# Side-chain chemistry of a minibinder against an Smc protein

The target was the chromosome partition protein Smc from Omnitrophica bacterium RBG_13_46_9, or possibly one domain of it. All structures and binding outcomes here were computed, and none was measured experimentally.

Target sequence: MDIRLKYSFLIITLIAFLAGCGRVSENTVNEIIKADPSFEKYLGTKRRINDKILSLKDDFNKEKDSIKQRIYALKEDLKTKKSNLNTQASLLRQEMTPQINALRTQLEEKMSEYKLKTAGLKDSLSKLKNIQKLLSKKSDLSLSGDEVSLWNKRVSNLEKDINSFREELDKLQARIRLIKTEIKILNQ

Starting binder: DTEEIRRREEEEQREEAVEALLKAIDAVARLRKRARENGNEELLRIARALAALIYSVALWLLD

Predicted structure:
């Protein structure tokens, strides 16, 4: 099969498709008008209708593009408003920073007090133990009633101090837990 | 922690001093027993004075 004949056939087929897909020659229309003169009026009406439809389509496309631009502008405005909300929320949260820092300072003070009172309790317990060891030998040495009374008073005072330290430590622990909870709530 | 280390060392020194006082009490008790067995009234008075001194030192140490 000749290659030039194949190309000629393809070209003729392509032209026929293009002519069949939407174009009627002016010569064909003129022949129809010649055979049926009233067709010219109907054809004029059809052309005006088609021009109106094309105009309506063009108007729709312009309106569609305008609506798309408005949607884009509203999306950008929303993005800006969200950014401003986040900035203002951050500034409002920063107003709590001095109060949170005051609570952290109080917490540090109470934790330091707790450490000191724990050391005081430990020291008083050690002294009580040592005094009780010494008193366990009092009968071997025949201590006077006044000497025994003096040491018994010392033991009683240490026991009072130990109880006071324990009560203070319980209060400090409760206060420390409270301050920790307050800081946690304010950081939410 | 320098403060905790210093407190620990002071407590250890105090405990050593108390153990020394307990040993001294035991020695004075043995002296008192022997003095009583021998009827030595001078040694009994000395043992009582030593006991009073030891407990006065203990009171100062543990104050």
């Amino acid at each position: 099969m000749d290659i030039r004949l194949k190309y000629s056939f393809l070209i003729i087929t392509l032209i026929a498709f293009l002519a069949g897909c939407g174009r009627v020659s002016e010569n064909t229309v003129n022949e129809i008008i010649k055979a049926d003169p009233s067709f010219e009026k109907y054809l004029g009406t059809k052309r005006r209708i088609n021009d109106k439809i094309l105009s309506l389509k063009d108007d729709f496309n312009k309106e569609k593009d305008s609506i798309k631009q408005r949607i884009y502008a509203l999306k950008e405005d929303l993005k800006t408003k969200k950014s401003n909300l986040n900035t203002q929320a951050s500034l409002l949260r920063q107003e709590m920073t001095p109060q949170i820092n005051a609570l952290r300072t109080q917490l540090e003070e109470k934790m330091s007090e707790y450490k000191l009172k724990t050391a005081g309790l430990k020291d008083s317990l050690s002294k009580l133990k040592n005094i009780q060891k010494l008193l366990s030998k009092k009968s071997d040495l025949s201590l006077s009633g006044d000497e025994v009374s003096l040491w018994n008073k010392r033991v009683s005072n240490l026991e009072k101090d130990i109880n006071s330290f324990r009560e203070e430590l319980d209060k400090l622990q409760a206060r420390i837990r409270l301050i920790k909870t307050e800081i946690k709530i304010l950081n939410q | 922690d320098t403060e905790e280390i210093r407190r620990r060392e002071e407590e250890e020194q105090r405990e050593e001093a108390v153990e020394a006082l307990l040993k001294a009490i035991d020695a004075v008790a043995r002296l008192r027993k022997r003095a009583r067995e021998n009827g030595n009234e001078e040694l009994l008075r000395i043992a009582r004075a030593l006991a009073a001194l030891i407990y006065s030192v203990a009171l100062w140490l543990l104050d």

Below, residues numbered up to 63 belong to the binder and those above 100 to the target.

The starting design laid two helices against a mostly helical surface. Helix 1 formed salt bridges from Arg14 to Asp123, Glu19 to Lys133 and Asp26 to Lys137. Helix 2 packed against target residues including Ile131, Leu134, Leu141 and Trp151, and the terminal Asp63 paired with Arg154. Each round altered the best design so far, called the parent.

## Round 1: positions 15 and 58

Relative to the starting design, Glu15Asp/Ala58Phe made the predicted interaction much stronger. Ala58 in helix 2 had touched Trp151, whereas Phe58 packed against Leu134. Either acid at position 15 only grazed Ser126 and Asn130. Elsewhere, Ile25 gained contact with Asp140 and Arg14 lost its salt bridge. Covering a target leucine with a large nonpolar ring plausibly helped, although neither substitution was tested alone. This variant became the parent.

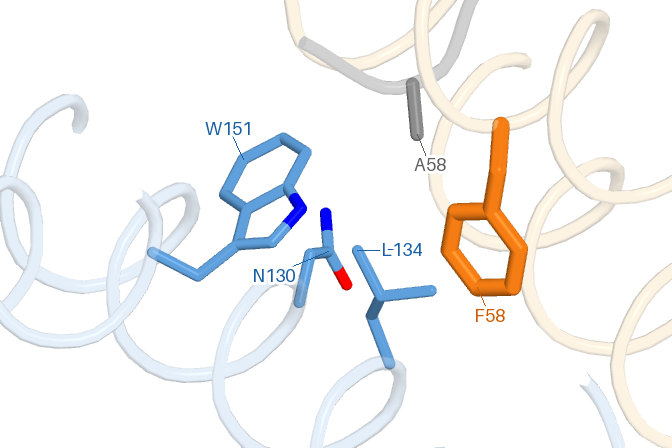
Ala58Phe beside target Asn130, Leu134 and Trp151, with the old side chain gray, the new one orange and target residues blue. Here and below, any dashes link polar atoms that lie close in one sampled model; some don't hold up in repeat predictions, and the text doesn't count them.

## Round 2: positions 15 and 25

Calculations indicated that Asp15Leu/Ile25Leu strongly disfavored complex formation, leaving no reliable pose. Ile25 in helix 1 had rested against Lys137, Asp140 and Leu141. Leucine branches differently and may have fitted there poorly, while at position 15 it offered no hydrogen bonds to polar neighbors. The parent was kept.

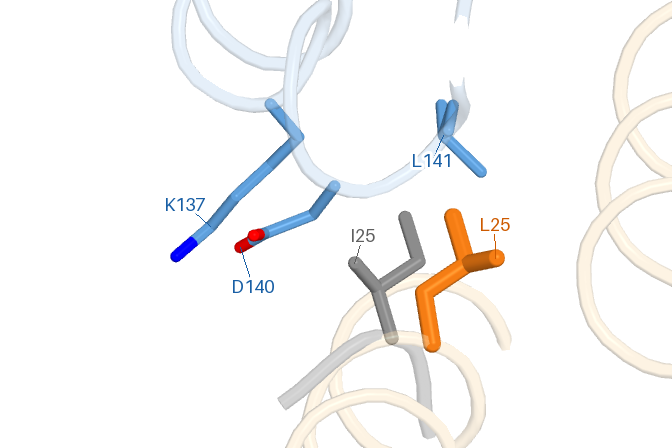
Ile25Leu, overlaid on the parent's pose, with target Lys137, Asp140 and Leu141.

## Round 3: positions 25 and 62

The predicted verdict on Ile25Ala/Leu62Asn was much worse, and the variant could not be placed with confidence. Leu62, at the end of helix 2, had packed against Asn130, Ile131, Leu134 and Trp151. A polar amide on that largely hydrophobic patch was a likely liability, as was trimming position 25 to a methyl group. Both substitutions were dropped.

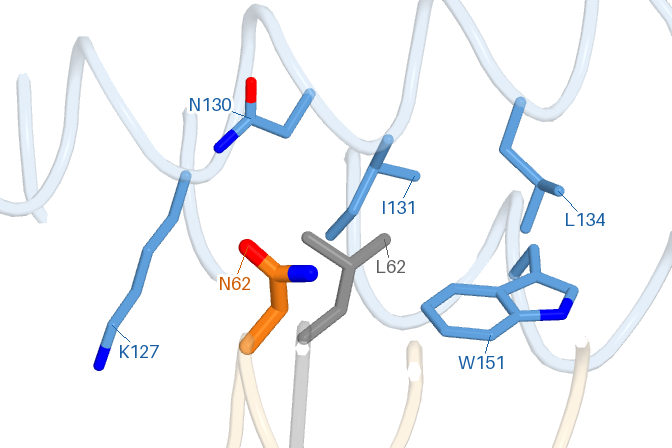
Leu62Asn with target Lys127, Asn130, Ile131, Leu134 and Trp151.

## Round 4: positions 26 and 51

Modelled binding of the Asp26Arg/Ala51Leu variant was severely impaired, with no dependable binding geometry. Asp26 had paired with Lys137, though it also lay near the like charge of Asp140. Arginine could not keep that salt bridge and might have repelled the lysine. Ala51 had only brushed Asp140 and Leu141, and the effect of enlarging it could not be separated. The parent stood.

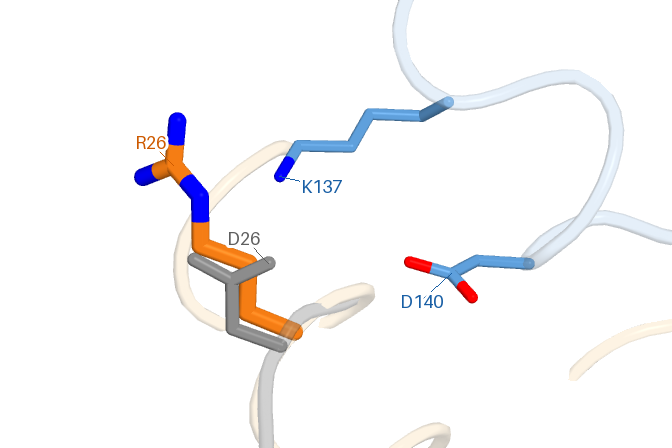
Asp26Arg, overlaid on the parent's pose, with target Lys137 and Asp140.

## Round 5: positions 56 and 63

For Ser56Ala/Asp63Asn, the computed result was rough parity with the parent. Position 56 made no lasting target contact in either form. Asn63 hydrogen-bonded to Arg154, which Asp63 had only grazed in this parent, suggesting that a neutral amide could serve at the terminus. Neither substitution was retained.

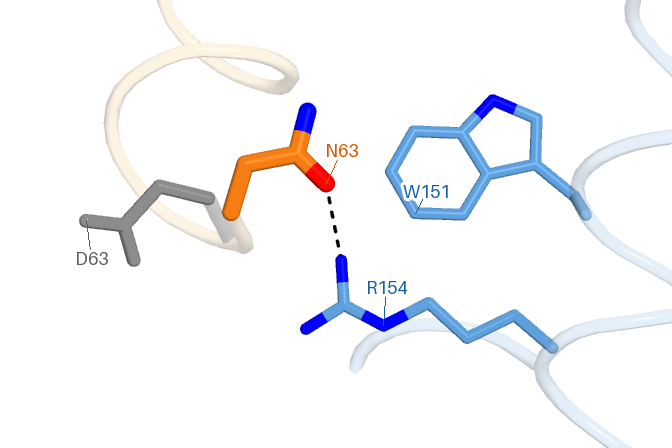
Asp63Asn with target Trp151 and Arg154.

## Round 6: positions 11 and 55

The Glu11Arg/Tyr55Lys variant was predicted to bind better. Glu11 had sat near the like charge of Asp123; Arg11 formed a salt bridge with it and packed along Lys122 and Ser126. Lys55 gave up the tyrosine's contacts with Leu134 and Trp151, but still touched Leu141 and Leu143 and formed a salt bridge with Glu147. Asp15 also gained a hydrogen bond to Ser126. Relief of repulsion at Asp123 was one plausible contributor. Both substitutions were carried forward.

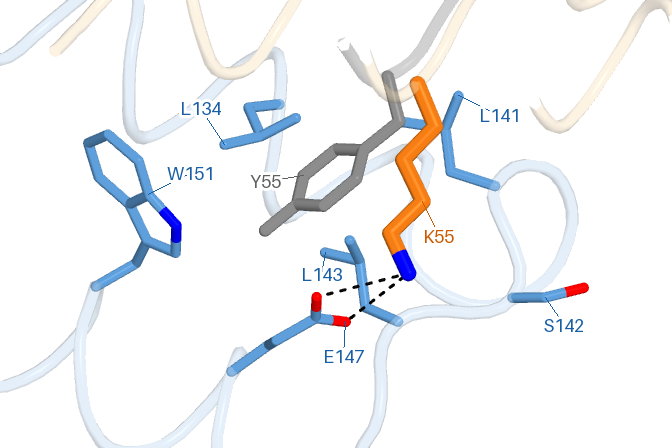
Tyr55Lys with target Leu134, Leu141, Ser142, Leu143, Glu147 and Trp151.

## Round 7: positions 29, 58, 59 and 62

Relative to the parent, Ala29Gln/Phe58Pro/Leu59Ile/Leu62Met made the predicted interaction far weaker, and no credible pose emerged. Phe58, Leu59 and Leu62 had all packed against Leu134, and Ala29 against Asp140. Proline was the chief suspect, since it both removed the ring and tends to break helices, but the other substitutions could have contributed. All were discarded.

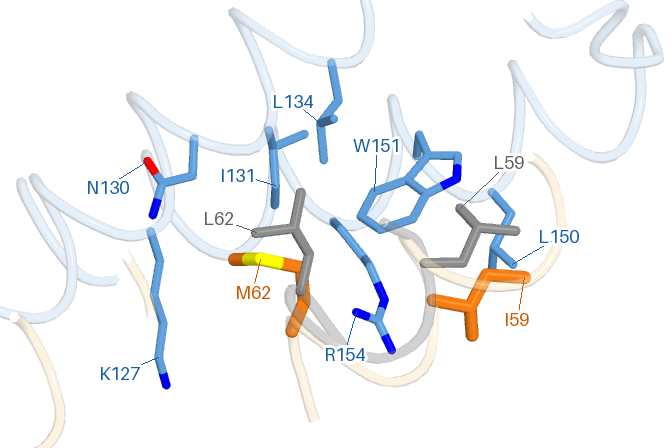
Leu62Met and Leu59Ile with nearby target residues including Ile131, Leu134 and Trp151.

## Round 8: positions 19, 55, 59 and 63

Calculations indicated that Glu19Pro/Lys55Arg/Leu59Glu/Asp63Trp disfavored complex formation. Pro19 lost the salt bridge to Lys133 and probably strained helix 1. Arg55 kept the lysine's contacts and added a hydrogen bond to the Leu141 backbone. Glu59 traded packing on Leu134 and Trp151 for a salt bridge with Arg154, while Trp63 lost its own bridge and packed against Arg154 and Leu158. The new contacts apparently did not compensate, and the parent remained.

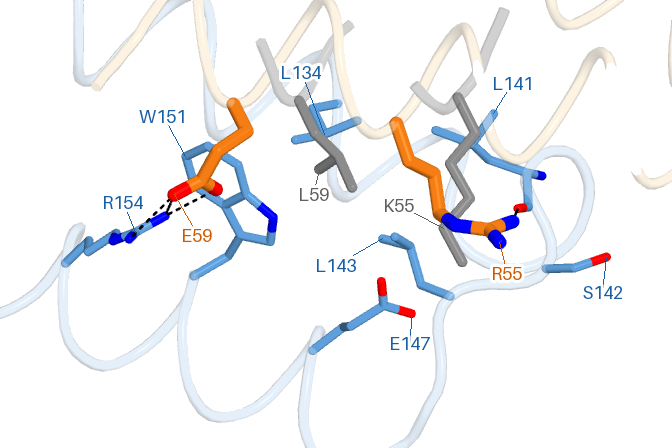
Lys55Arg and Leu59Glu with target residues including Leu141, Glu147, Trp151 and Arg154.

## Round 9: positions 11 and 59

In a word, the prediction for Arg11Tyr/Leu59Arg was neutral. Tyr11 replaced the salt bridge to Asp123 with packing and hydrogen-bonded to the Ala119 backbone. Arg14 took up the pairing with Asp123, which may have cushioned the loss. Arg59 still lay against Trp151 but no longer reached Leu134. The variant was not adopted.

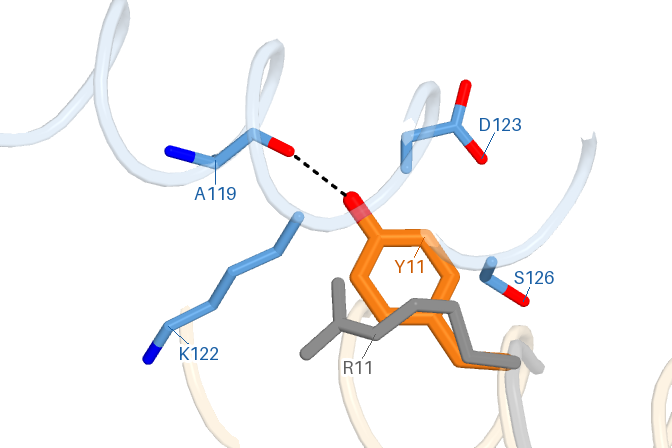
Arg11Tyr with target Ala119, Lys122, Asp123 and Ser126.

## Round 10: positions 26 and 58

Predicted binding of the Asp26Ala/Phe58Leu variant was impaired. Ala26 lost the salt bridge to Lys137, and Leu58 reached Leu134 but not Leu141. Arg14 also replaced Arg7 and Arg11 as the partner of Asp123. The missing charge pair at Lys137 was a reasonable explanation, though not an isolated one. The parent was kept.

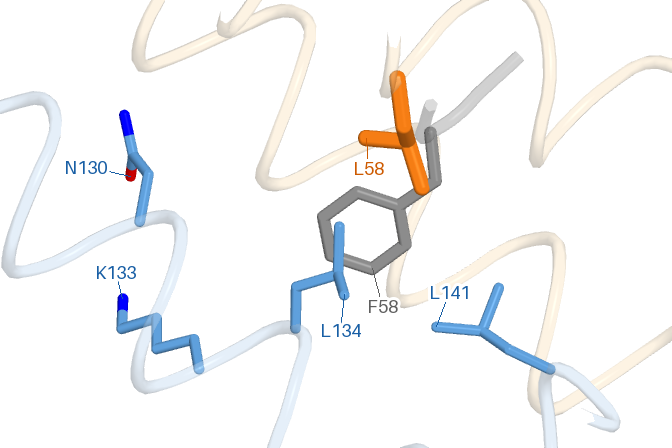
Phe58Leu with target Asn130, Lys133, Leu134 and Leu141.

## Round 11: positions 15 and 54

For Asp15Lys/Ile54Phe, the computed result was a large loss, without a trustworthy pose. Asp15 had hydrogen-bonded to Ser126 and Asn130. Lysine brought a longer, positive side chain toward a lysine-rich stretch of the target. Ile54 had scarcely reached Leu141, so its contacts said little about the effect of a ring there. Neither substitution was kept.

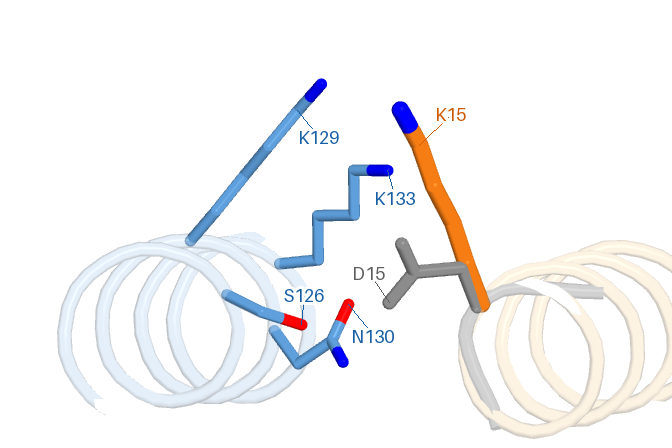
Asp15Lys, overlaid on the parent's pose, with target Ser126, Lys129, Asn130 and Lys133.

## Round 12: positions 7, 22, 25 and 51

The Arg7Ile/Leu22Phe/Ile25Thr/Ala51Leu variant was expected to bind better. Phe22 added Leu134 to the leucine's contacts with Lys133 and Lys137, and Leu51 packed against Leu141, which alanine had hardly reached. Thr25, beta-branched like isoleucine, kept Asp140 and Leu141 but lost Lys137. Ile7 stayed on Ala119, while the salt bridge to Asp123 passed from Arg7 and Arg11 to Arg14.

Fuller coverage of the target's leucines may have driven the gain. Leu51 was evidently acceptable here, pointing toward Asp26Arg as the problem in round 4. This variant became the parent.

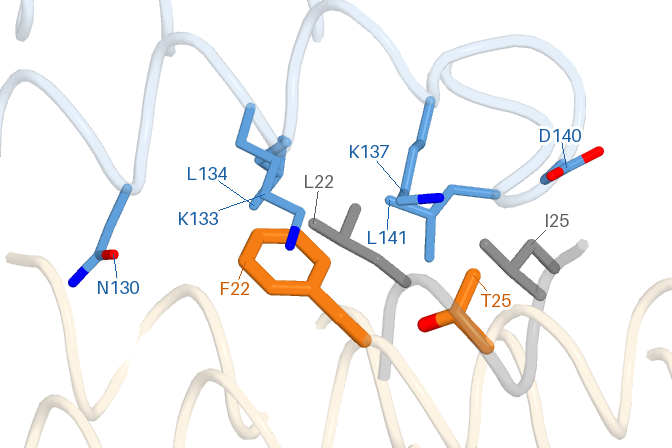
Leu22Phe and Ile25Thr with target Asn130, Lys133, Leu134, Lys137, Asp140 and Leu141.

## Round 13: positions 22, 55, 58 and 59

Relative to the parent, Phe22Leu/Lys55Tyr/Phe58Leu/Leu59Thr made the predicted interaction neither clearly stronger nor weaker. Leu22 lost contact with Leu134, and Leu58 with Leu141. Tyr55 gave up the salt bridge to Glu147 but packed against Leu141 and Trp151, perhaps offsetting those losses. Thr59 stayed on Trp151. The parent was retained.

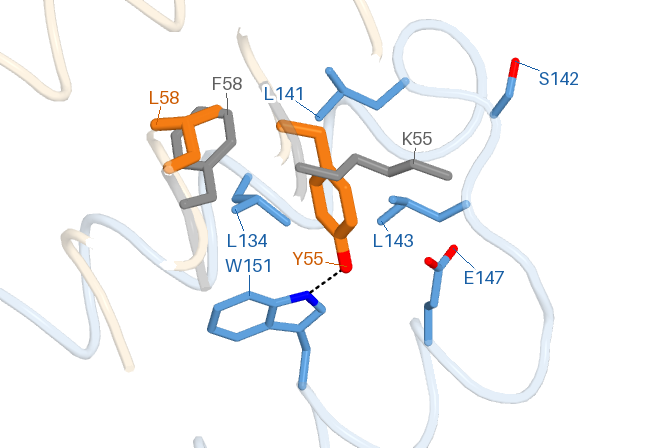
Lys55Tyr and Phe58Leu with target Leu134, Leu141, Ser142, Leu143, Glu147 and Trp151.

## Round 14: positions 11, 14, 55 and 58

Calculations indicated that Arg11Val/Arg14Lys/Lys55Gln/Phe58Ala strongly disfavored complex formation, and its placement was uncertain. The substitutions shortened both arginines beside Asp123, removed the charge facing Glu147 and stripped away the ring covering Leu134 and Leu141. With both helices altered, no single cause could be assigned. The variant was set aside.

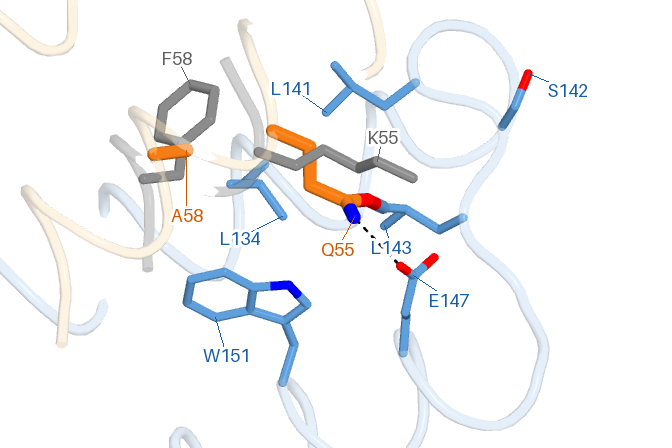
Lys55Gln and Phe58Ala with target Leu134, Leu141, Ser142, Leu143, Glu147 and Trp151.

## Round 15: positions 29 and 59

The one-word prediction for Ala29Ser/Leu59Asp was neutral. Ser29 added a hydrogen bond to Asp140, which alanine had simply touched. Asp59 exchanged packing on Trp151 for a salt bridge with Arg154. This tolerance suggested that an acid at position 59 was not the main problem in round 8. The parent stood.

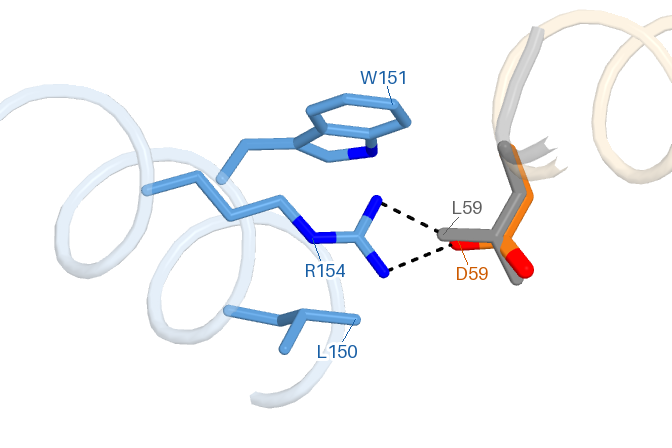
Leu59Asp with target Leu150, Trp151 and Arg154.

## Round 16: positions 14 and 26

Modelled binding of the Arg14Phe/Asp26Asn variant was greatly impaired. Arg14 had paired with Asp123 and packed against Lys127, whereas Phe14 made no persistent target contact. Asn26 reduced the salt bridge with Lys137 to a hydrogen bond. Arg11 took over Asp123 and Arg32 paired with Asp140, but Glu3 and Ile7 lost their packing. Removing the original charge pairs may have unsettled helix 1. Both substitutions were rejected.

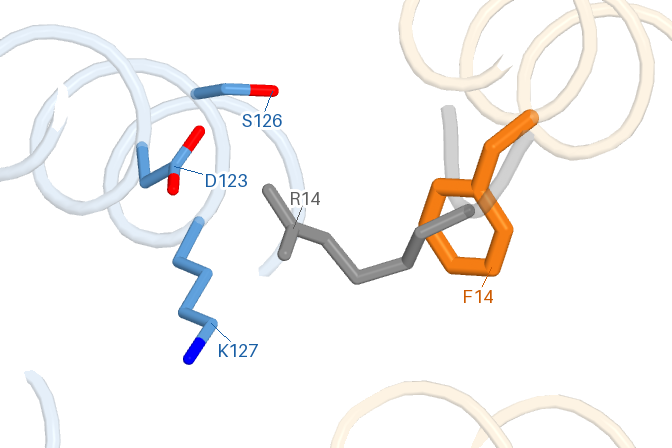
Arg14Phe with target Asp123, Ser126 and Lys127.

## What the predictions favored

The best design came from round 12 and carried Arg7Ile/Glu11Arg/Glu15Asp/Leu22Phe/Ile25Thr/Ala51Leu/Tyr55Lys/Ala58Phe. It was predicted to bind far better than the starting design, with a confidently modelled interface.

Final binder: DTEEIRIREEREQRDEAVEALFKATDAVARLRKRARENGNEELLRIARALLALIKSVFLWLLD

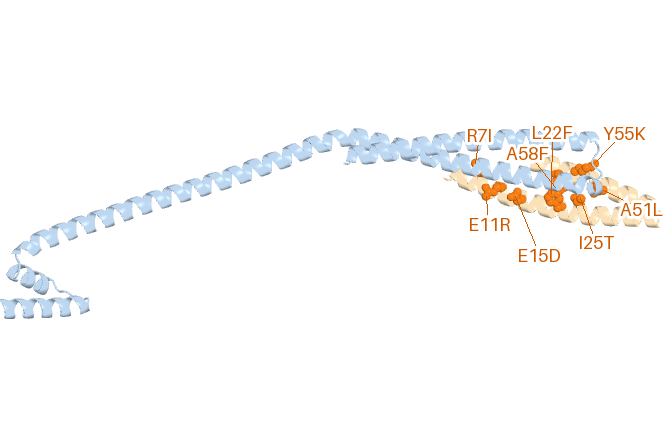
The final complex, with the target pale blue, the binder pale orange and side chains that differ from the start as orange spheres.

Because substitutions always came in groups, the preferences at individual positions remained inferences. The predictions favored nonpolar coverage of target Ile131, Leu134, Leu141 and Trp151, supplied by Phe22, Leu51, Phe58 and Leu62, with a beta-branched residue at position 25. Leucines at 22 and 58 were tolerated alongside Tyr55.

Around that core, they favored matching the target's polar groups: Arg14 toward Asp123 with no acid at position 11, Asp15 toward Ser126 and Asn130, Glu19 toward Lys133, and Asp26 toward Lys137. Lysine or tyrosine served at position 55, beside Glu147. Position 59 was permissive, and positions 29, 56 and 63 accepted conservative substitutions.

The features to avoid were those of variants predicted to bind worse: proline within a helix, a return to alanine at 58, asparagine at 62, and replacement of Arg14 or Asp15. The most repeated warning concerned Asp26, since every variant that gave up this acid opposite Lys137 fared worse in the predictions.